Designing a nanobody against a bacterial GIY-YIG domain protein

The starting design was a nanobody (VHH) of 124 residues, modelled against a bacterial GIY-YIG domain-containing protein. Every structure and binding effect described here was computed, and none was measured.

Target sequence: MQAYVYIMASAPYGTLYTGVTTNLKQRVWQHKSKIDLSCFTARYEVLNLVYYETSQSIQSAIKREKQLKRWRRRWKIELIEKMNLDWRDLYSSI

Starting nanobody: QVQLQESGGGLVQAGGSLRLSCTVSGRILSISASGWFRQAAGKGREFVAAMSWSEDFTYHTDSVKGRFTISKDSAKNTMYLQMNSLKPEDTAVYYCAHVNIYQSLRRSRREINWGQGTQVTVSS

Folding the sequences together gives this model.
């Protein structure tokens, strides 16, 4: 029932990736390990969880994720810094 | 440095079973993954299955779901791939791999290490 919209980053102000999931810890573990790699995805090293928000339904989370994917980069950065000014990897806290 | 040793490969008839083992020596970090890949002659290396050491996370590629099961024995630092209902198209060199994720204040890094491979041949 509960879903998450999240943002991964390669570094502070680095490459951003927006996603949606019902199992945040496992999904971030998959991103970090990239064990099912093709060579293309390995070179980007987008490994840190820098933002997440909960949603009551997967349908709402998907709509939110699509909204965020259309946002300007600077708006995503502002969103991240409201929750996570230091761009810490939040994986250990979830 | 992490080192990996595979064993358990061999020749088997179609429909048969094999269990591969991979012993991981060295430092296994709390955020890490181990897994199996395979490479058939003339093909690229493809992902088969993966697991975490600290959680109960596992993942299998679609072509092996229901036939292959990845598992671990944390006391022995050994992961296994139980391969059932083997088909000739499963013939390949199977490699184990381990990824340590080093968290840092600004940027996490990955370190991947590979085993030497073990041949699995499935005859019809």
């Amino acid at each position: 029932m509960q879903a998450y919209v999240y943002i991964m980053a390669s570094a502070p102000y680095g490459t951003l990736y927006t996603g949606v999931t019902t199992n945040l810890k496992q999904r971030v573990w998959q991103h970090k390990s990239k064990i099912d790699l093709s060579c293309f995805t390995a070179r980007y090293e987008v490994l840190n969880l820098v933002y997440y928000e909960t949603s009551q339904s997967i349908q709402s989370a998907i709509k939110r994720e699509k909204q965020l994917k259309r946002w300007r980069r600077r708006w995503k950065i502002e969103l991240i810094e409201k929750m996570n000014l230091d761009w810490r990897d939040l994986y250990s806290s979830i | 440095q992490v080192q990996l040793q595979e064993s358990g490969g061999g020749l088997v008839q179609a429909g048969g079973s094999l269990r591969l083992s991979c012993t991981v020596s060295g430092r296994i970090l709390s955020i890490s993954a181990s897994g199996w890949f395979r490479q058939a002659a003339g093909k690229g290396r493809e992902f088969v299955a993966a697991m975490s050491w600290s959680e109960d996370f596992t993942y299998h590629t679609d072509s092996v779901k229901g036939r292959f099961t990845i598992s671990k024995d944390s006391a022995k630092n050994t992961m296994y791939l139980q391969m059932n209902s083997l088909k000739p198209e499963d013939t390949a060199v199977y490699y184990c791999a381990h990824v340590n994720i080093y968290q840092s204040l600004r940027r996490s890094r990955r370190e991947i290490n590979w085993g030497q491979g073990t041949q699995v041949t499935v005859s019809s």

Numbering runs sequentially along each chain and follows no antibody scheme. The nanobody's CDR1 and CDR2 loops gathered around target Trp29, with neighbouring contacts to Lys25, Gln26 and Tyr91. Its framework residues Phe37 and Phe47 lay against target Ile35. CDR3 reached across target Lys32 to Lys34 and on to Glu45, Leu47, Asn48 and Asp89. Each variant carried one or more swaps in the nanobody and was compared with the current lead, the best design up to that point.

1. Ala50 in CDR2, which packed against target Ile35, was changed to Asp. The variant ranked higher and became the current lead. Asp50 only grazed target Trp29 and Ser33, so its own contacts did not explain the gain. A wider adjustment may have helped: binder Arg110 gained a hydrogen bond to the backbone of target Lys34, and binder Ile112 met target Ile35, while binder Phe47, Tyr59 and Ile101 lost contacts.

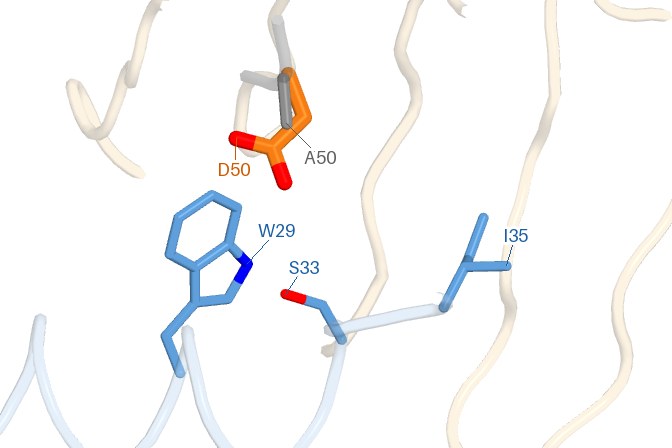
Ala50 to Asp near target Trp29, Ser33 and Ile35, with the old side chain in gray, the new one in orange and target residues in blue. Each close-up shows one of several predicted models, with close polar atoms joined by dashes; the description keeps to bonds found in a majority of the models.

2. Three swaps came together: Ile31 to Val, Glu55 to Trp and Gln103 to Thr. The old residues had, respectively, packed on target Tyr91, formed a salt bridge with Lys25 and hydrogen-bonded to Asp89. Predicted binding was much weaker. Val31 still met target Tyr91 and Trp55 lay against Lys25 and Tyr91, but Thr103 hardly reached the target. The lost polar contacts may have mattered in this setting, though no single swap could be blamed.

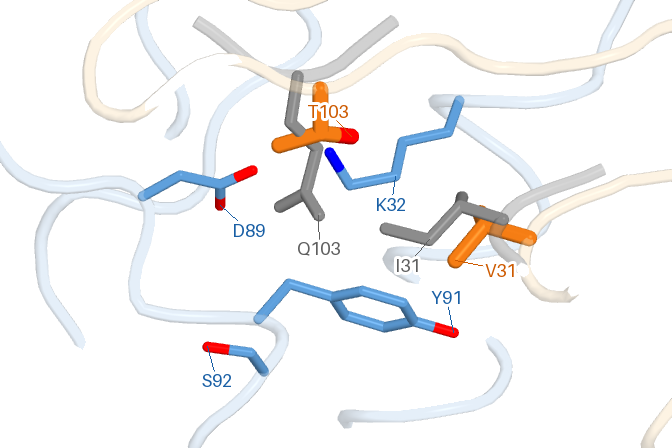
Gln103 to Thr and Ile31 to Val, with target Lys32, Asp89, Tyr91 and Ser92.

3. Binder Ser32, whose backbone hydrogen-bonded to target Trp29, became Ala. This variant scored below the lead. Ala32 kept only a faint contact with that tryptophan. Alanine has the same backbone groups as serine, so the effect was probably indirect, with the serine hydroxyl helping to hold CDR1 in position.

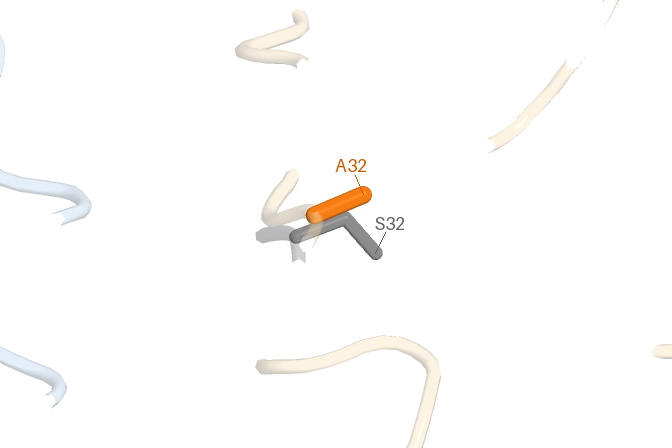
Ser32 to Ala, with no target residue near enough to be drawn.

4. In CDR3, Leu105 to Val was paired with Ser108 to His. Leu105 had rested on target Arg88, while Ser108 touched target Leu47 and hydrogen-bonded to Asn48. The pair was computed to be unfavorable. His108 kept both of serine's contacts, whereas Val105 left target Arg88 and just brushed Pro12. Either the shorter valine or the bulkier histidine could have been responsible.

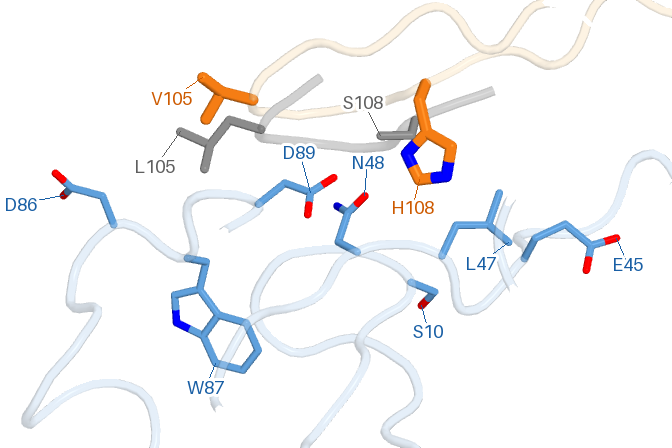
Ser108 to His and Leu105 to Val, with target residues including Leu47, Asn48 and Trp87.

5. Arg110, which hydrogen-bonded to the backbone of target Lys34 and packed on target Leu47, was changed to Ser. The result was expected to be a far weaker binder. Ser110 retained only a slight contact with Leu47. Arginine combines a long stalk for packing with a tip that donates hydrogen bonds, and serine was probably too short to do either job.

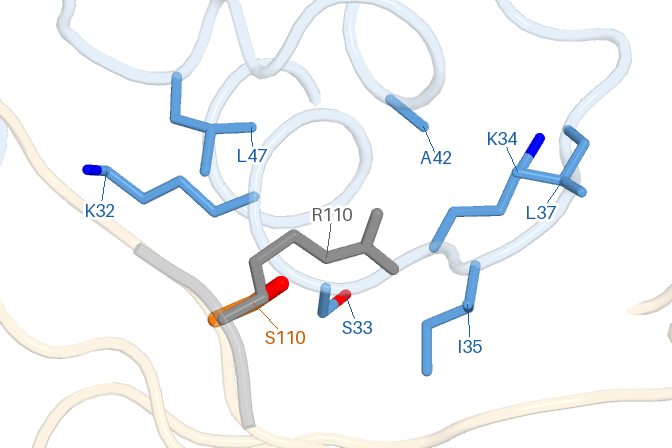
Arg110 to Ser, with target Lys32 to Ile35, Leu37, Ala42 and Leu47.

6. Phe57 in CDR2 lay against target Lys25, Gln26 and Trp29, and was swapped for Tyr. The variant ranked far lower. Tyr57 packed on target Trp29 and Gln30 and hydrogen-bonded to Lys34. Meanwhile, binder Ser32 and Ala33 lost their hold on target Trp29, and binder Glu55 lost its salt bridge. Accommodating the hydroxyl seems to have moved the ring and disturbed its neighbours, at a cost the new bond did not repay.

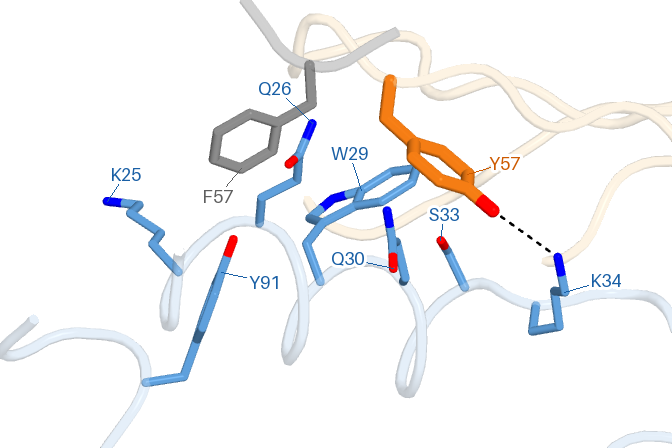
Phe57 to Tyr, with target residues including Lys25, Gln26, Trp29, Gln30 and Lys34.

7. This variant combined Phe57 to Trp, Leu105 to Val and Arg110 to Ile. Phe57 had covered target Lys25, Gln26 and Trp29, Leu105 had met Arg88, and Arg110 had held Lys34 and Leu47. It scored far below the lead. No reliable binding pose emerged, so new contacts could not be read. Positions 57 and 110 had each proved sensitive alone, making both plausible causes.

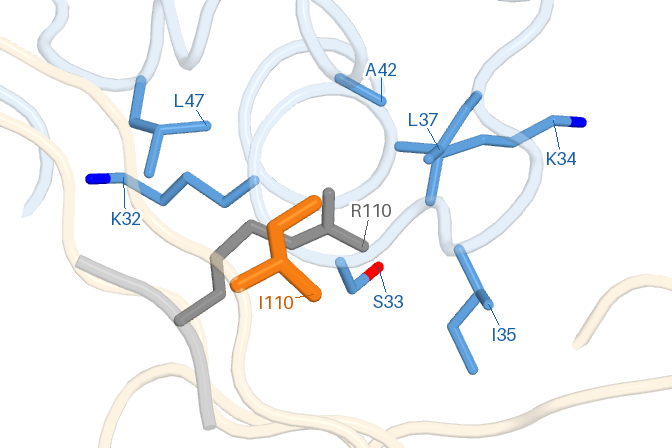
Arg110 to Ile, with the variant laid onto the earlier design's pose beside target residues including Lys34 and Leu47.

8. Arg110 to Pro was made alongside Ile112 to Thr. The arginine had engaged target Lys34 and Leu47, and the isoleucine had packed on target Ile35. Predicted binding was much weaker, and the model could not place the nanobody with confidence. Proline restricts the backbone and threonine offers less nonpolar surface than isoleucine, so either might have loosened this end of CDR3.

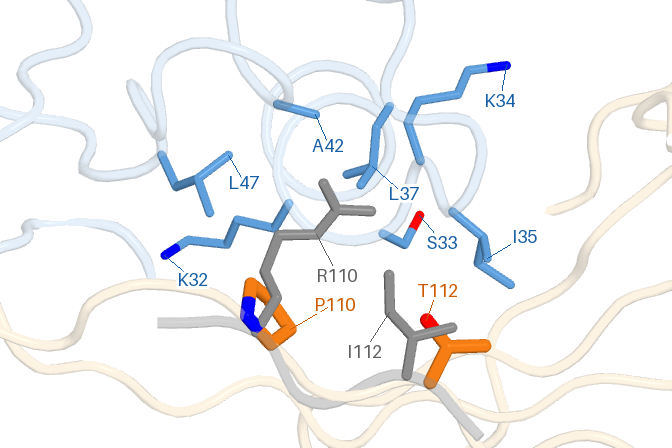
Arg110 to Pro and Ile112 to Thr, with target residues including Lys34, Ile35 and Leu47.

9. The swaps were Ile31 to Asn, Leu105 to Ser and Arg106 to Tyr. Ile31 had packed on target Tyr91 and Leu105 on Arg88, while Arg106 skimmed Ser10, Ala11 and Pro12. The variant ranked lower. Tyr106 settled against target Pro12, but Asn31 and Ser105 made only marginal contacts, and binder Ser32 lost its bond to target Trp29. Weakened packing around CDR1 was one possible cause among several.

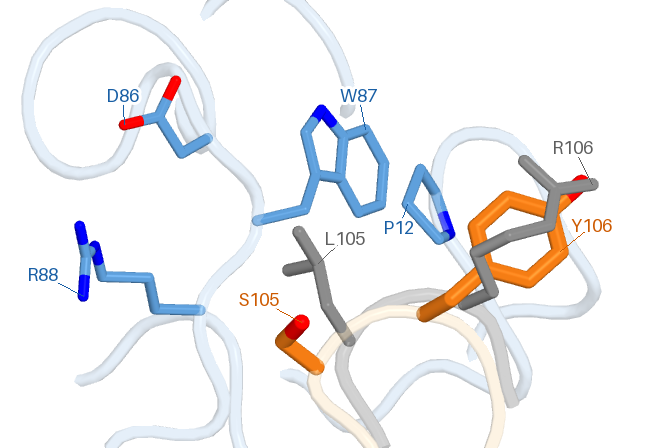
Arg106 to Tyr and Leu105 to Ser, with target Pro12, Asp86, Trp87 and Arg88.

10. Arg110 to Pro was tested alone, again replacing the side chain that touched target Lys34 and Leu47. It was computed to be strongly unfavorable and gave no dependable pose. This swap was therefore sufficient for a large loss without any change at Ile112, probably because proline supplies neither arginine's reach nor its hydrogen bonds.

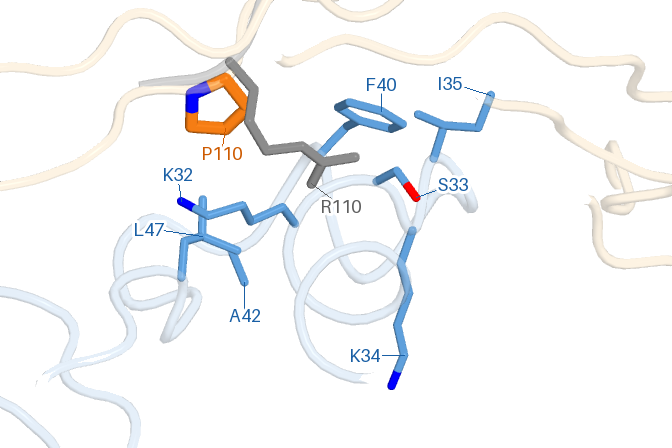
Arg110 to Pro, with target residues including Lys34, Phe40, Ala42 and Leu47.

11. Glu55 to Trp, Tyr59 to Asp and Ala97 to Ser were combined. Glu55 had formed the salt bridge with target Lys25, Tyr59 had no stable contact, and Ala97 grazed target Ile35. The variant was expected to be a stronger binder, and all three swaps entered the lead. Trp55 spread across target Lys25, Trp29 and Tyr91, while Ser97 made no lasting contact. Binder Asp59 and Asp50 both formed salt bridges with target Lys34. A broad ring on an aromatic patch and paired acids around a lysine were both plausible gains, but their shares could not be separated.

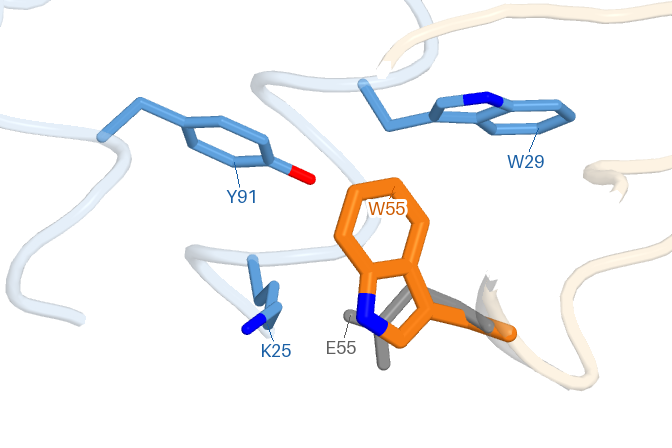
Glu55 to Trp, with target Lys25, Trp29 and Tyr91.

12. Ile31 to Val and Gln103 to Thr were tried on the new lead, where the old residues still packed on target Tyr91 and hydrogen-bonded to Asp89. This variant scored above the lead and replaced it. Val31 kept the tyrosine contact and Thr103 only brushed target Lys32 and Asp89, which did not account for the gain. The design differed from variant 2 only by Asp59 and Ser97, showing how strongly a prediction can depend on the surrounding sequence.

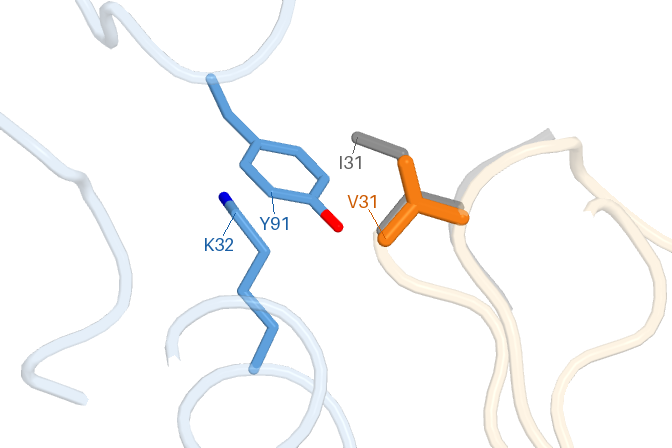
Ile31 to Val, with target Lys32 and Tyr91.

13. Ser52 in CDR2, which sat against target Trp29, became Ile. The variant ranked far lower, and no trustworthy pose was found. With binder Ala33, Trp55 and Phe57 also surrounding that tryptophan, there was probably too little room for a larger, branched side chain.

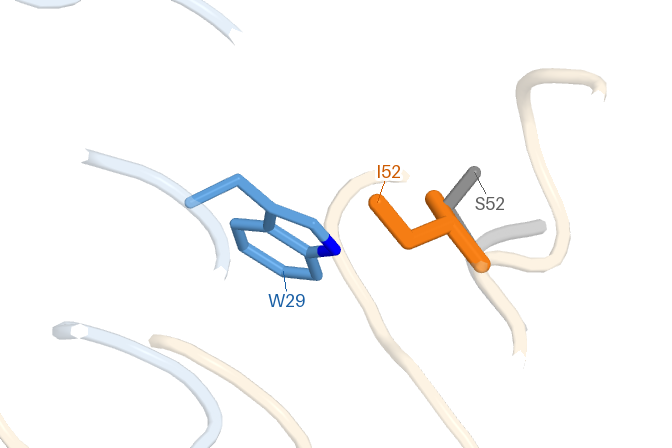
Ser52 to Ile, with target Trp29.

14. Arg110, now packing on target Ala42 as well as Leu47 and still bonded to the Lys34 backbone, was changed to Asp. Predicted binding was far weaker. The nanobody adopted a different pose, in which Asp110 had no steady partner. A short acid cannot donate arginine's hydrogen bonds, and its charge may have been unwelcome near target Glu45.

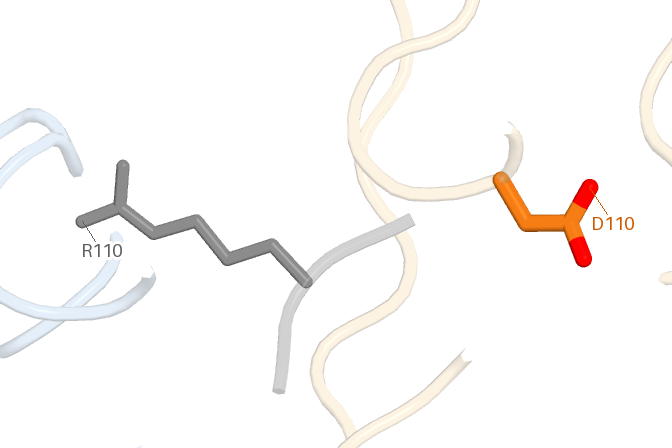
Arg110 to Asp, with the old binder laid onto the new pose and no target residue close enough to be drawn.

15. Leu105, by now only lightly touching target Arg88, was swapped for Lys. The variant ranked about level with the lead, which was retained. Lys105 merely skimmed target Asp89 and formed no salt bridge, suggesting that this position lay at the edge of the interface.

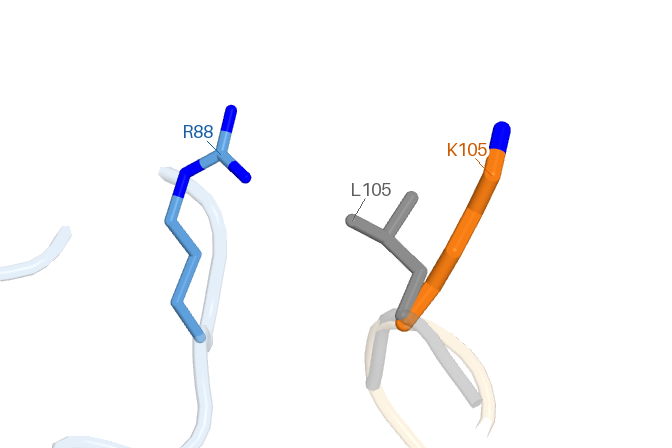
Leu105 to Lys, with target Arg88.

16. Arg107 to Ser was paired with Arg109 to Tyr. Arg107 had grazed target Ser10, Ala11 and Asn48, and Arg109 had grazed target Leu47. Predicted binding was essentially unchanged, and the swaps were not kept. Both new side chains stayed peripheral. Binder Phe37 and Arg45 picked up target Leu37, while binder Arg110 lost target Ala42. Unlike their neighbour at 110, these two arginines appeared dispensable.

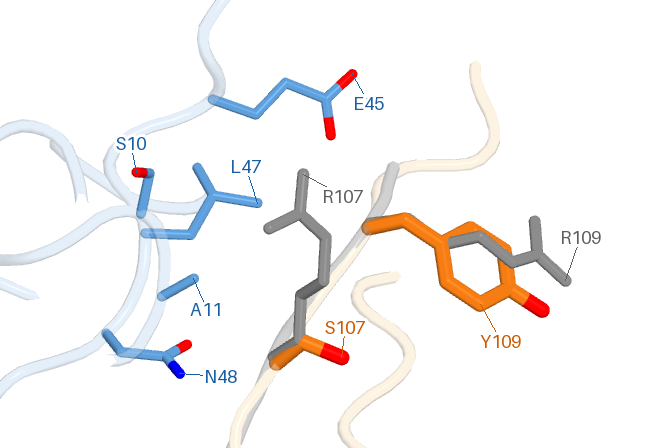
Arg107 to Ser and Arg109 to Tyr, with target Ser10, Ala11, Glu45, Leu47 and Asn48.

17. Asp50, which formed a salt bridge with target Lys34, became Gly. The variant scored far below the lead and could not be positioned reliably. Losing the charge pair probably contributed. Since the starting design had held a pose with alanine here, glycine's flexibility or lack of a side chain may also have mattered.

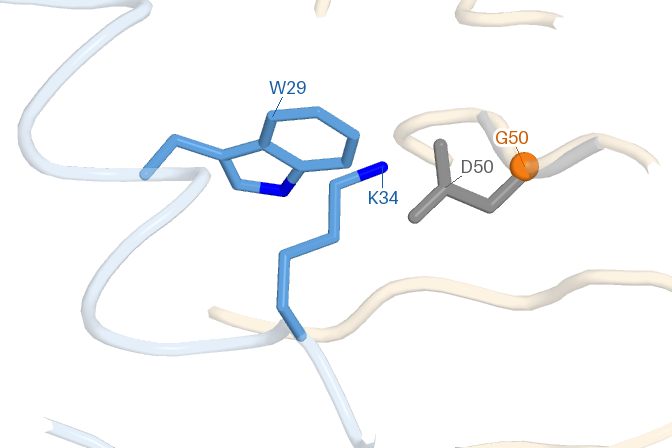
Asp50 to Gly, with the variant laid onto the earlier design's pose beside target Trp29 and Lys34.

The best design overall was variant 12, carrying Ala50 to Asp, Glu55 to Trp, Tyr59 to Asp, Ala97 to Ser, Ile31 to Val and Gln103 to Thr. It ranked far higher than the starting design, and its interface was predicted with confidence.

Final nanobody: QVQLQESGGGLVQAGGSLRLSCTVSGRILSVSASGWFRQAAGKGREFVADMSWSWDFTDHTDSVKGRFTISKDSAKNTMYLQMNSLKPEDTAVYYCSHVNIYTSLRRSRREINWGQGTQVTVSS

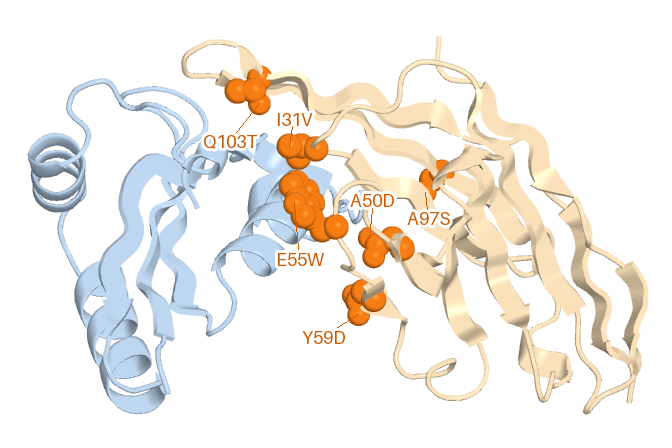
The whole final complex, with the target in pale blue, the binder in pale orange and side chains that differ from the start as orange spheres.

The predictions favored a close fit around target Trp29, with small binder residues at Ser32, Ala33 and Ser52 and aromatic rings at Trp55 and Phe57. Trp55 also shared target Tyr91 with the nonpolar binder Val31. Target Lys34 was engaged twice over: its side chain by the acids Asp50 and Asp59, and its backbone by the long, basic Arg110, which also packed on target Ala42 and Leu47.

Target Ile35 was covered by nonpolar binder residues Phe37, Val99, Ile112 and Trp114. Binder Ser108 and the backbone of Arg106 hydrogen-bonded to target Asn48, and Arg106 also reached target Pro12, Asp86 and Trp87. None of these binder positions was tested alone, so their importance was less certain.

On this evidence, the predictions favored keeping Arg110 and Ser32, and avoiding a bulky branch at 52, a ring hydroxyl at 57 and glycine at 50. Binder positions 105, 107 and 109, at the rim of the final interface, appeared to leave the most freedom.